An antibody Fv against the N-acetylgalactosamine-specific PTS system EIIA component 2

The starting design is an antibody Fv that sits across a helix and neighbouring loops of N-acetylgalactosamine-specific PTS system EIIA component 2, from Gammaproteobacteria. All structures and binding effects here are computed, not measured, and may be mistaken.

Target: MLSIILTGHGGFASGMEKAMKQILGEQSQFIAIDFPETSSTALLTSQLEEAIAQLDCEDGIVFLTDLLGGTPFRVASTLAMQKPGCEVITGTNLQLATGDGAGARRVKR

Starting design: VH: EVQLVESGGGLVQPGGSLRLSCAASGFDLDYIPMNWVRQAPGKGLEWVGQIRKLSTTITTHYAESVKGRFTISRDDSKNSLYLQMNSLKTEDTAVYYCARFKPVGPGPHYWGQGTTVTVSS VL: DIVMTQTPLSLSVTPGQPASISCKSSQSVPQVFGRTLLNWVLQKPGQSPQRLIYEVSNRASGVPDRFSGSGSGTDFTLKISRVEAEDVGVYYCMQQHKTYTFGQGTKLEIK

The predicted pose of the binder on its target:
Amino acid sequence: MLSIILTGHGGFASGMEKAMKQILGEQSQFIAIDFPETSSTALLTSQLEEAIAQLDCEDGIVFLTDLLGGTPFRVASTLAMQKPGCEVITGTNLQLATGDGAGARRVKR
Amino acid sequence: EVQLVESGGGLVQPGGSLRLSCAASGFDLDYIPMNWVRQAPGKGLEWVGQIRKLSTTITTHYAESVKGRFTISRDDSKNSLYLQMNSLKTEDTAVYYCARFKPVGPGPHYWGQGTTVTVSS
Amino acid sequence: DIVMTQTPLSLSVTPGQPASISCKSSQSVPQVFGRTLLNWVLQKPGQSPQRLIYEVSNRASGVPDRFSGSGSGTDFTLKISRVEAEDVGVYYCMQQHKTYTFGQGTKLEIK
């Protein structure tokens, strides 16, 4: 079963997670991590590494990010390059996020 | 398949030292937190400590009962972790397991077969 | 360290009867990414422990639906609706924050 890490600026990830839970119910292989103004590249990297450890990456991880070239995208991309079976998707909206819960199609790079 | 194999257990006197090894196969240690857990004869499970990698930094955590006496390390080239036990006490007598615990999601916990440490005069 | 206290420490049950085990923590079990990482594990005689319940109330893969978990904060409960002979062993609650902690264990025996 693929695991999903959702991350983005401000409250993007937590807000999307709340909407996903309302639509799909609880998701067992899913973690949301916000990148608010009080965060940093180092803190986000640490949080994403912890999420990878918590999710068990044997089956692979899809990182869903809010914006191409933003810090969440760049950190997720760096980590994904270090691990086989990881992909990064950007420009995430609710339709994409709820589709990935069922193993739906991915938006490229 | 995931396998964990402990070795290095034995008989040691109080105040002595012993080094345990755990060889992992079926996965790379990488960012996965690894744990040592012990079980004294006829007693419950006791978590001993954990080692993990965050980016390039190795982080360890220990139970209070072993802090300052035990040190966990890892060697990525051998896909192995180690438990260095110093200043051993009779209450350290136990079967020692290395373990991989998956905190999030339905996946199993992985345990080795254990290695026995006996601390007595 | 969070101390996990189980009651009872020993339980003798007639087959087909229910069983209930309490686990109380010395402080609220911390959340990790909004999840309460409280597990129940069973160590059958001569075996390594196996995961029964994860994240308070979810059954691990292959665990019969007669096992259920509940609770929040500092109070957690494992229930077995009808005990069977294969359920014999020692049950532990376990929290999985940075310093992991097991309860003392509850030995379940068949009467």
């Amino acid at each position: 079963m693929l695991s999903i890490i959702l991350t983005g600026h401000g409250g993007f990830a937590s807000g999307m997670e709340k909407a996903m839970k309302q639509i799909l119910g609880e998701q067992s292989q899913f973690i949301a991590i916000d990148f608010p103004e009080t965060s940093s590249t180092a803190l986000l990297t640490s949080q994403l590494e912890e999420a990878i450890a918590q999710l068990d990456c044997e089956d692979g991880i899809v990182f869903l990010t809010d914006l191409l070239g933003g810090t969440p995208f760049r950190v997720a991309s760096t980590l994904a390059m270090q691990k086989p079976g990881c992909e990064v998707i950007t420009g995430t909206n609710l339709q994409l996020a709820t589709g990935d819960g069922a193993g739906a199609r991915r938006v490229k790079r | 398949e995931v396998q964990l194999v402990e070795s290095g257990g034995g008989l040691v006197q109080p105040g002595g030292s012993l080094r345990l090894s755990c060889a992992a196969s079926g996965f790379d240690l990488d960012y996965i937190p690894m744990n040592w857990v012990r079980q004294a004869p006829g007693k419950g499970l006791e978590w001993v400590g954990q080692i993990r990698k965050l980016s390039t930094t190795i982080t360890t955590h220990y139970a209070e009962s072993v802090k300052g006496r035990f040190t966990i390390s890892r060697d990525d080239s051998k896909n192995s972790l180690y438990l260095q036990m110093n200043s051993l006490k009779t209450e350290d007598t136990a079967v020692y397991y290395c373990a991989r615990f998956k905190p999030v999601g339905p996946g199993p916990h992985y345990w080795g077969q254990g290695t026995t440490v006996t601390v007595s005069s | 360290d969070i101390v996990m206290t189980q009651t009872p420490l020993s339980l003798s049950v007639t087959p087909g009867q229910p069983a209930s085990i309490s686990c109380k923590s010395s402080q609220s079990v911390p959340q990790v990414f909004g999840r309460t990482l409280l597990n129940w594990v069973l160590q059958k005689p001569g075996q390594s422990p196996q995961r029964l319940i994860y994240e308070v109330s979810n059954r691990a893969s292959g665990v019969p639906d007669r096992f259920s978990g509940s609770g929040s904060g500092t109070d957690f409960t494992l229930k077995i609706s009808r005990v069977e002979a294969e359920d014999v062993g020692v049950y532990y609650c376990m929290q999985q924050h940075k310093t992991y902690t097991f309860g003392q264990g509850t030995k379940l025996e068949i009467k």

Numbering is sequential along each chain, and binder residues are marked heavy or light. Target Q54 lies at the centre, surrounded by heavy P103, heavy V104, light V32 and light F33, with its backbone hydrogen-bonded to that of heavy V104. Light F33 also covers target I31, I33, E50 and A51, while light R35 bonds to the backbone of target Q27 and F30.

Salt bridges join heavy R52 to target E50, heavy R100 to target D56 and E58, and heavy D30 to target K83. Heavy Y31 meets target Q82 and K83, heavy P33 rests on target A53, and heavy L54 and S55 contact target E49. This design is the first template, meaning the best so far, from which each mutant is made.

Q: How does heavy L54N + K102N compare with the template?

A: It ranks far worse and is discarded. Heavy L54 lies against target E49 in the template, while heavy K102 only grazes target D56. The mutant cannot be placed reliably, so its contacts are unknown. A small polar asparagine may be a poor substitute for leucine's nonpolar surface, but either mutation could be responsible.

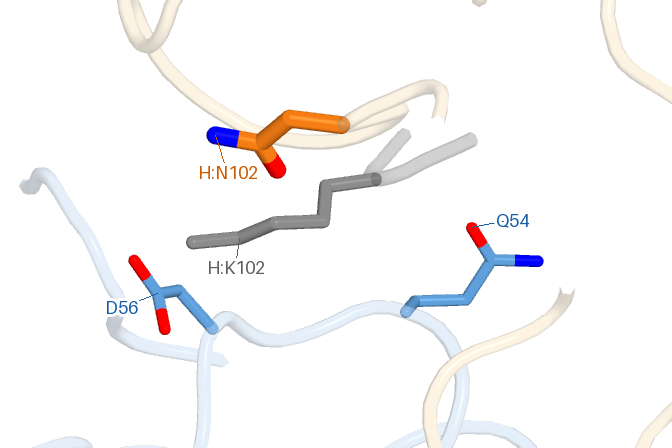
Heavy K102N near target Q54 and D56, with the old side chain gray, the new one orange and target residues blue. Dashes in these pictures mark polar contacts in a single prediction; the discussion ignores those that don't recur across predictions.

Q: What does heavy V104M + heavy Y110K + light L37H do?

A: Predicted binding is stronger, and this becomes the template. Heavy M104 keeps valine's backbone bond and its packing against target Q54 and L55, and the longer side chain also reaches hydrophobic target I31. Light H37 hydrogen-bonds to target Q54, which leucine hardly meets. Heavy K110 has no lasting contact, where tyrosine brushes target E58. The added contacts plausibly help, though no mutation earns the credit alone.

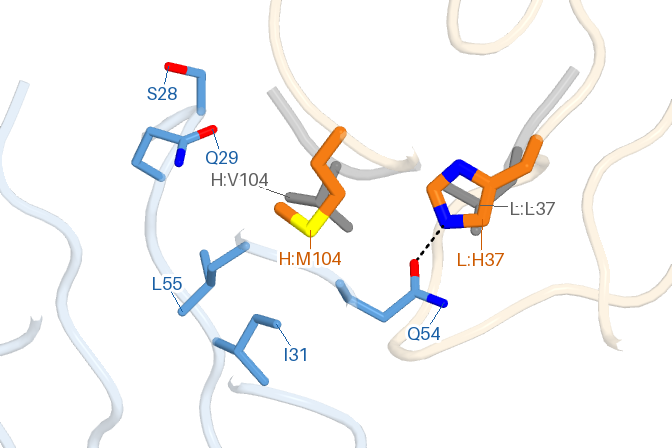
Heavy V104M and light L37H with target I31, Q54 and L55.

Q: Where does heavy L54F + light H37L rank?

A: It scores above the template and replaces it. Heavy F54 retains leucine's contact with target E49 and extends to target I52, while restoring light L37 gives up the bond to target Q54. Elsewhere, heavy Y31 settles against target K83 and light R35 bonds to the backbone of target S28, but the heavy D30 salt bridge and heavy S55 backbone bond disappear. The ring's broader surface may outweigh these losses.

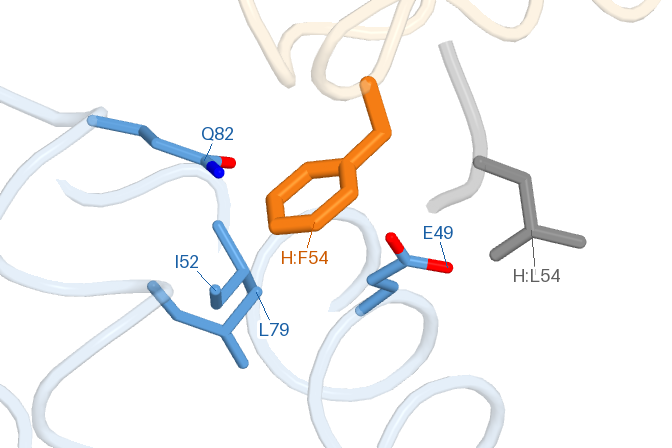
Heavy L54F near target E49 and I52, with the old binder laid onto the new pose.

Q: What follows from heavy I32L + K102R + P103T?

A: The mutant ranks worse, so the template stays. Heavy R102 exchanges lysine's hydrogen bonds to target Q29 and L55 for salt bridges to target D56 and E58 and a bond to the D56 backbone. Heavy T103 adds hydrogen bonding to target Q54, and heavy L32 draws back from target D56. Light F33 loses target Q54, and light R35 loses target S28. New polar contacts may not repay the cost of shedding water or losing proline's rigidity.

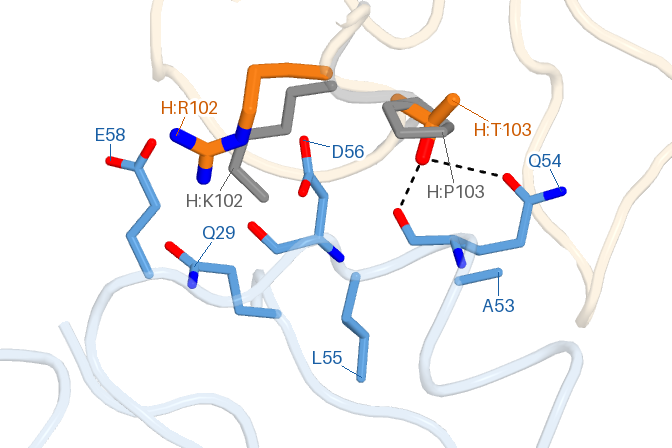
Heavy K102R and P103T with target Q29, Q54, D56 and E58.

Q: How does heavy I32L + P33I fare?

A: It is expected to be a stronger binder and is carried forward. Heavy L32 again loosens its contact with target D56, heavy I33 takes proline's place against target A53, and heavy K102 gains a bond to the backbone of target D56. Isoleucine may fit the alanine's methyl group better, although such similar contacts explain little.

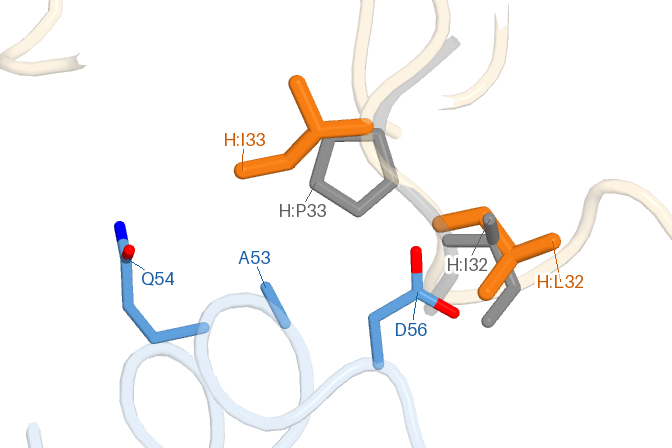
Heavy I32L and P33I beside target A53, Q54 and D56.

Q: What is the effect of heavy S55Y + P103S?

A: Predicted binding is much weaker, and neither mutation is kept. Heavy Y55 leans on target Q82, which serine scarcely reaches, and heavy S103 adds a hydrogen bond while staying against target Q54. Heavy L32 closes on target D56, but light F33 parts from target Q54. As with threonine, replacing the proline may disturb the fit around that glutamine.

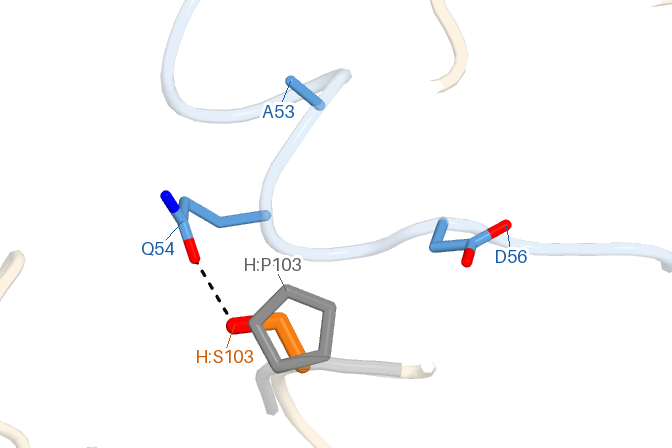
Heavy P103S beside target A53, Q54 and D56.

Q: How does heavy F54L + P103L + K110Y score?

A: It scores far below the template, which stands. The mutations remove the ring lying on target E49 and A53, the proline against target Q54 and a lysine skimming target E58. No dependable pose shows what replaces these contacts. Heavy L54 and Y110 both occur in the starting design, so suspicion falls on heavy P103L, without proof.

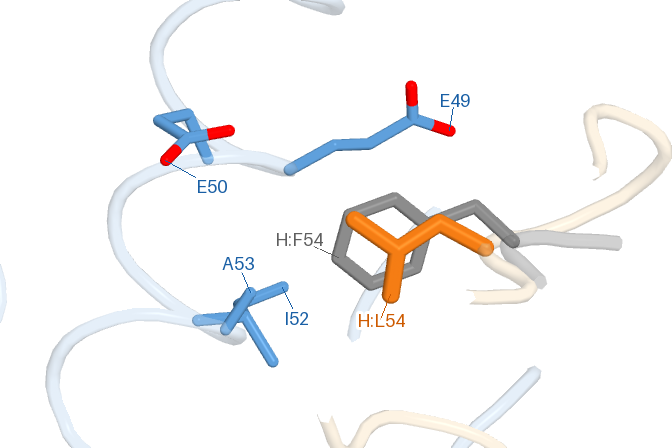
Heavy F54L with target E49, E50, I52 and A53.

Q: What happens with heavy R52K + heavy P103G + light F33Y?

A: It ranks worse and is set aside. Heavy K52 preserves the salt bridge to target E50, but heavy G103, lacking a side chain, all but loses target Q54. Light Y33 also leaves that glutamine while bonding to the backbone of target Q47 and A51, and light R35 releases target S28. Thinner packing around target Q54 is a likely cost.

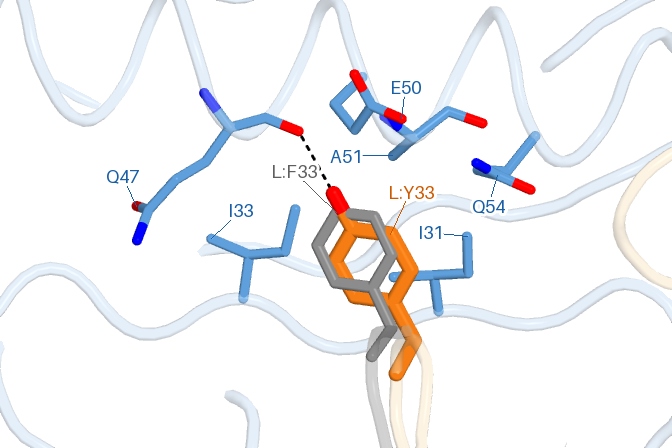
Light F33Y among target I31, I33, Q47, A51 and Q54.

Q: Where does heavy Y31S + S55E stand?

A: It is expected to be a weaker binder, and the template is unchanged. Heavy Y31 lies against target I52 and K83 and hydrogen-bonds to target Q82, whereas serine makes only glancing contacts. Heavy E55 picks up packing and a bond to target Q82, while heavy F54 slips off target A53. The glutamate apparently cannot make up for the lost aromatic surface.

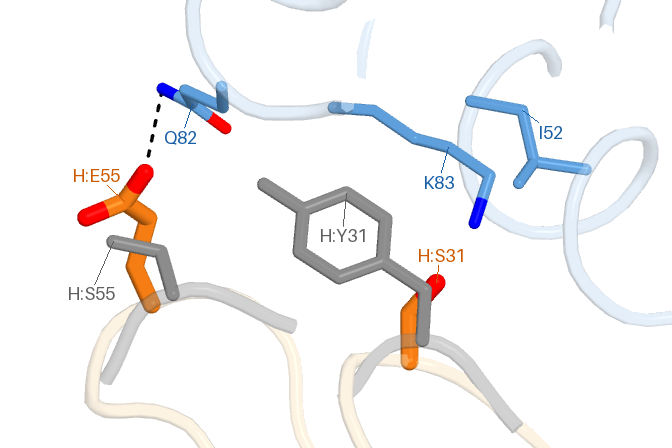
Heavy Y31S and S55E with target I52, Q82 and K83.

Q: What comes of heavy F54H + P103L?

A: This mutant ranks far worse and is dropped. Its placement is too uncertain to say whether the old contacts with target E49, A53 and Q54 survive. Histidine is more polar than phenylalanine, and leucine lacks proline's backbone constraint, so either could contribute.

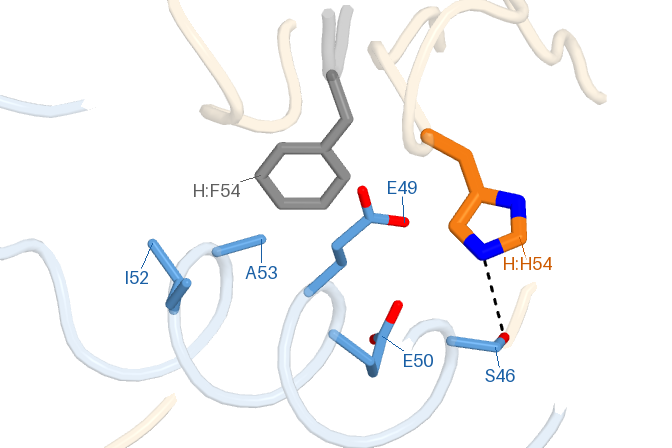
Heavy F54H near target E49, I52 and A53.

Q: How does heavy I33P + M104I compare?

A: It scores below the template and is not adopted. Heavy P33 still touches target A53. Heavy I104 keeps methionine's contacts with target I31 and Q54, including the backbone bond, and adds target L55, while heavy L32 gains target D56. The contacts do not explain the decline.

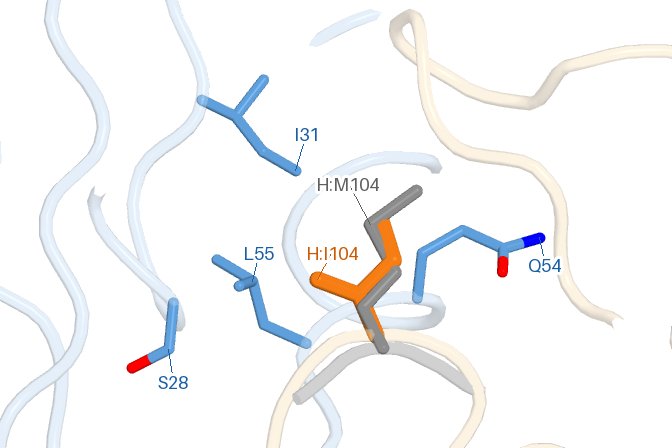
Heavy M104I with target I31, Q54 and L55.

Q: What does heavy Y31R + heavy R52Y + light V32A do?

A: Predicted binding is far weaker, so the template remains. Heavy R31 still reaches target I52 and Q82 and bonds to the backbone of target L79. However, heavy Y52 forfeits the salt bridge to target E50, the smaller light A32 hardly reaches target Q54, and light F33 loses it too. These losses seem to outweigh renewed links from heavy D30 to target K83 and heavy S55 to target E49.

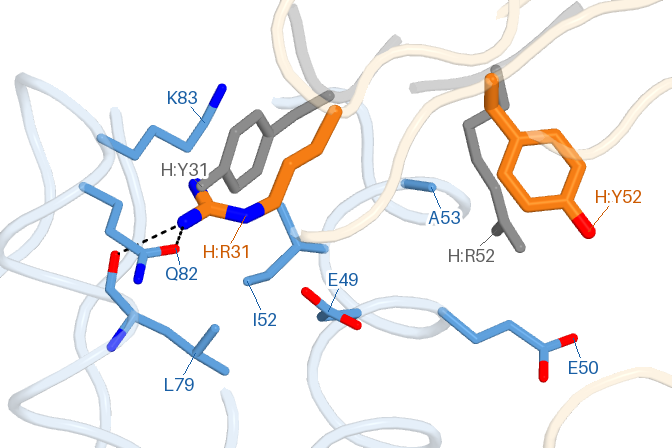
Heavy Y31R and R52Y with target E50, I52, L79 and Q82.

Q: Where does heavy F54R + F101H + G105R rank?

A: It ranks far worse and goes no further. In the template, heavy F54 covers target E49 and A53, while heavy F101 and G105 merely skirt target D56 and S28, respectively. The mutant has no trustworthy pose. Despite the acidic surface nearby, added positive charge may not compensate for altered packing or loop shape.

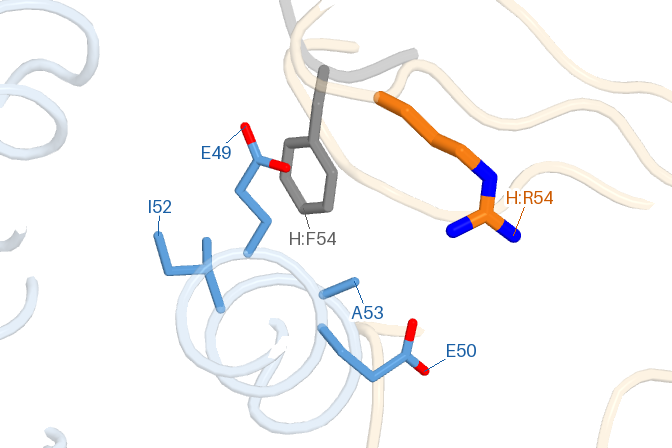
Heavy F54R near target E49 and A53, with the mutant laid onto the template's pose.

Q: What is the outcome of heavy P103H + light F33Y?

A: It is expected to be a much weaker binder and is not kept. Heavy H103 stays against target Q54, but light Y33 lacks phenylalanine's contacts with target I33 and E50. Light R35 loses target S28, while heavy Y31 gains target L79. A poorer fit of the light-chain ring, a less constrained heavy-chain loop, or both may be at work.

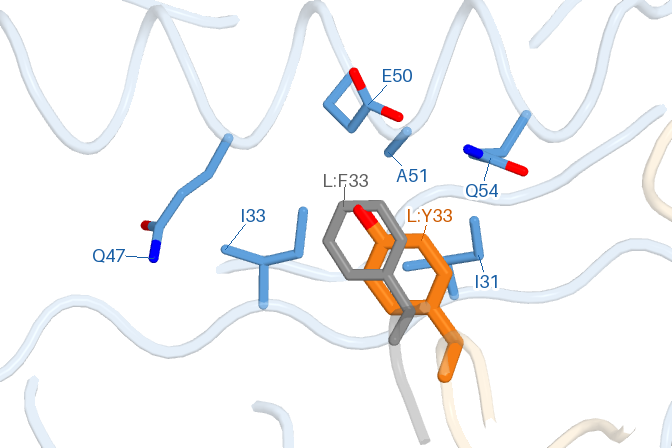
Light F33Y with target I31, I33, E50, A51 and Q54.

Q: How does heavy Y31R + F101V fare?

A: It scores far below the template, which is retained. The tyrosine serving target I52, Q82 and K83 is gone, and no reliable pose emerges. Heavy F101 makes little contact with target D56, so if its replacement matters, it may act through the loop's internal support.

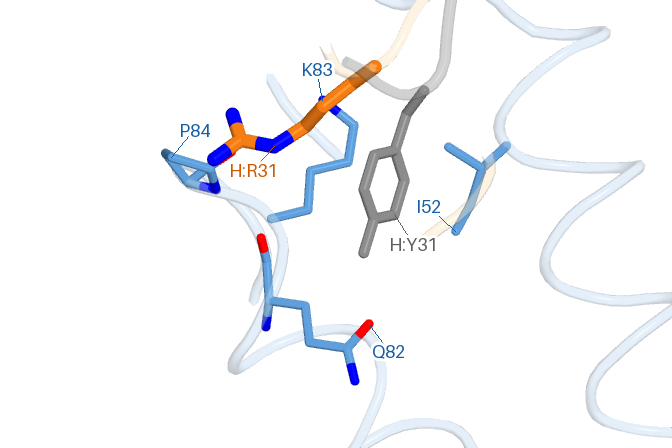
Heavy Y31R near target I52, Q82 and K83, with the mutant laid onto the template's pose.

The best design overall carries heavy I32L + P33I + L54F + V104M + Y110K with the original light chain. It ranks far better than the start, and its interface is predicted with confidence.

Final design: VH: EVQLVESGGGLVQPGGSLRLSCAASGFDLDYLIMNWVRQAPGKGLEWVGQIRKFSTTITTHYAESVKGRFTISRDDSKNSLYLQMNSLKTEDTAVYYCARFKPMGPGPHKWGQGTTVTVSS VL: DIVMTQTPLSLSVTPGQPASISCKSSQSVPQVFGRTLLNWVLQKPGQSPQRLIYEVSNRASGVPDRFSGSGSGTDFTLKISRVEAEDVGVYYCMQQHKTYTFGQGTKLEIK

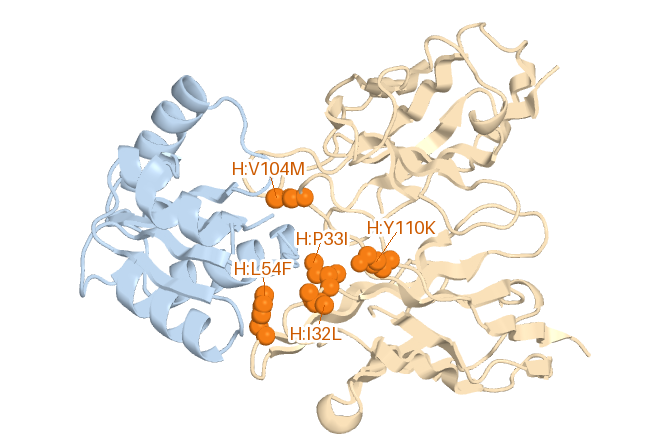
The final complex, with the target pale blue, the binder pale orange and side chains that differ from the start as orange spheres.

The predictions favor a snug, largely nonpolar enclosure for target Q54, built from heavy P103, heavy M104 with its backbone bond, light V32 and light F33. The methionine and phenylalanine also cover target I31. Nearby, they favor hydrophobic heavy I33 on target A53, aromatic heavy F54 over target E49 and A53, and heavy Y31, offering a ring to target I52 and K83 and a hydrogen bond to target Q82. Basic side chains complete the site: heavy R52 and R100 pair with target E50 and D56, while heavy K102 and light R35 bond to the target's backbone.

The modelled results argue against replacing heavy P103, since every mutant that does so ranks worse, though always with other mutations present. With the same caution, they disfavor polar or charged residues at heavy 54, tyrosine at light 33, removing the rings at heavy 31 and 101, and losing the charge at heavy 52. They favor preserving close packing over trading it for extra hydrogen bonds.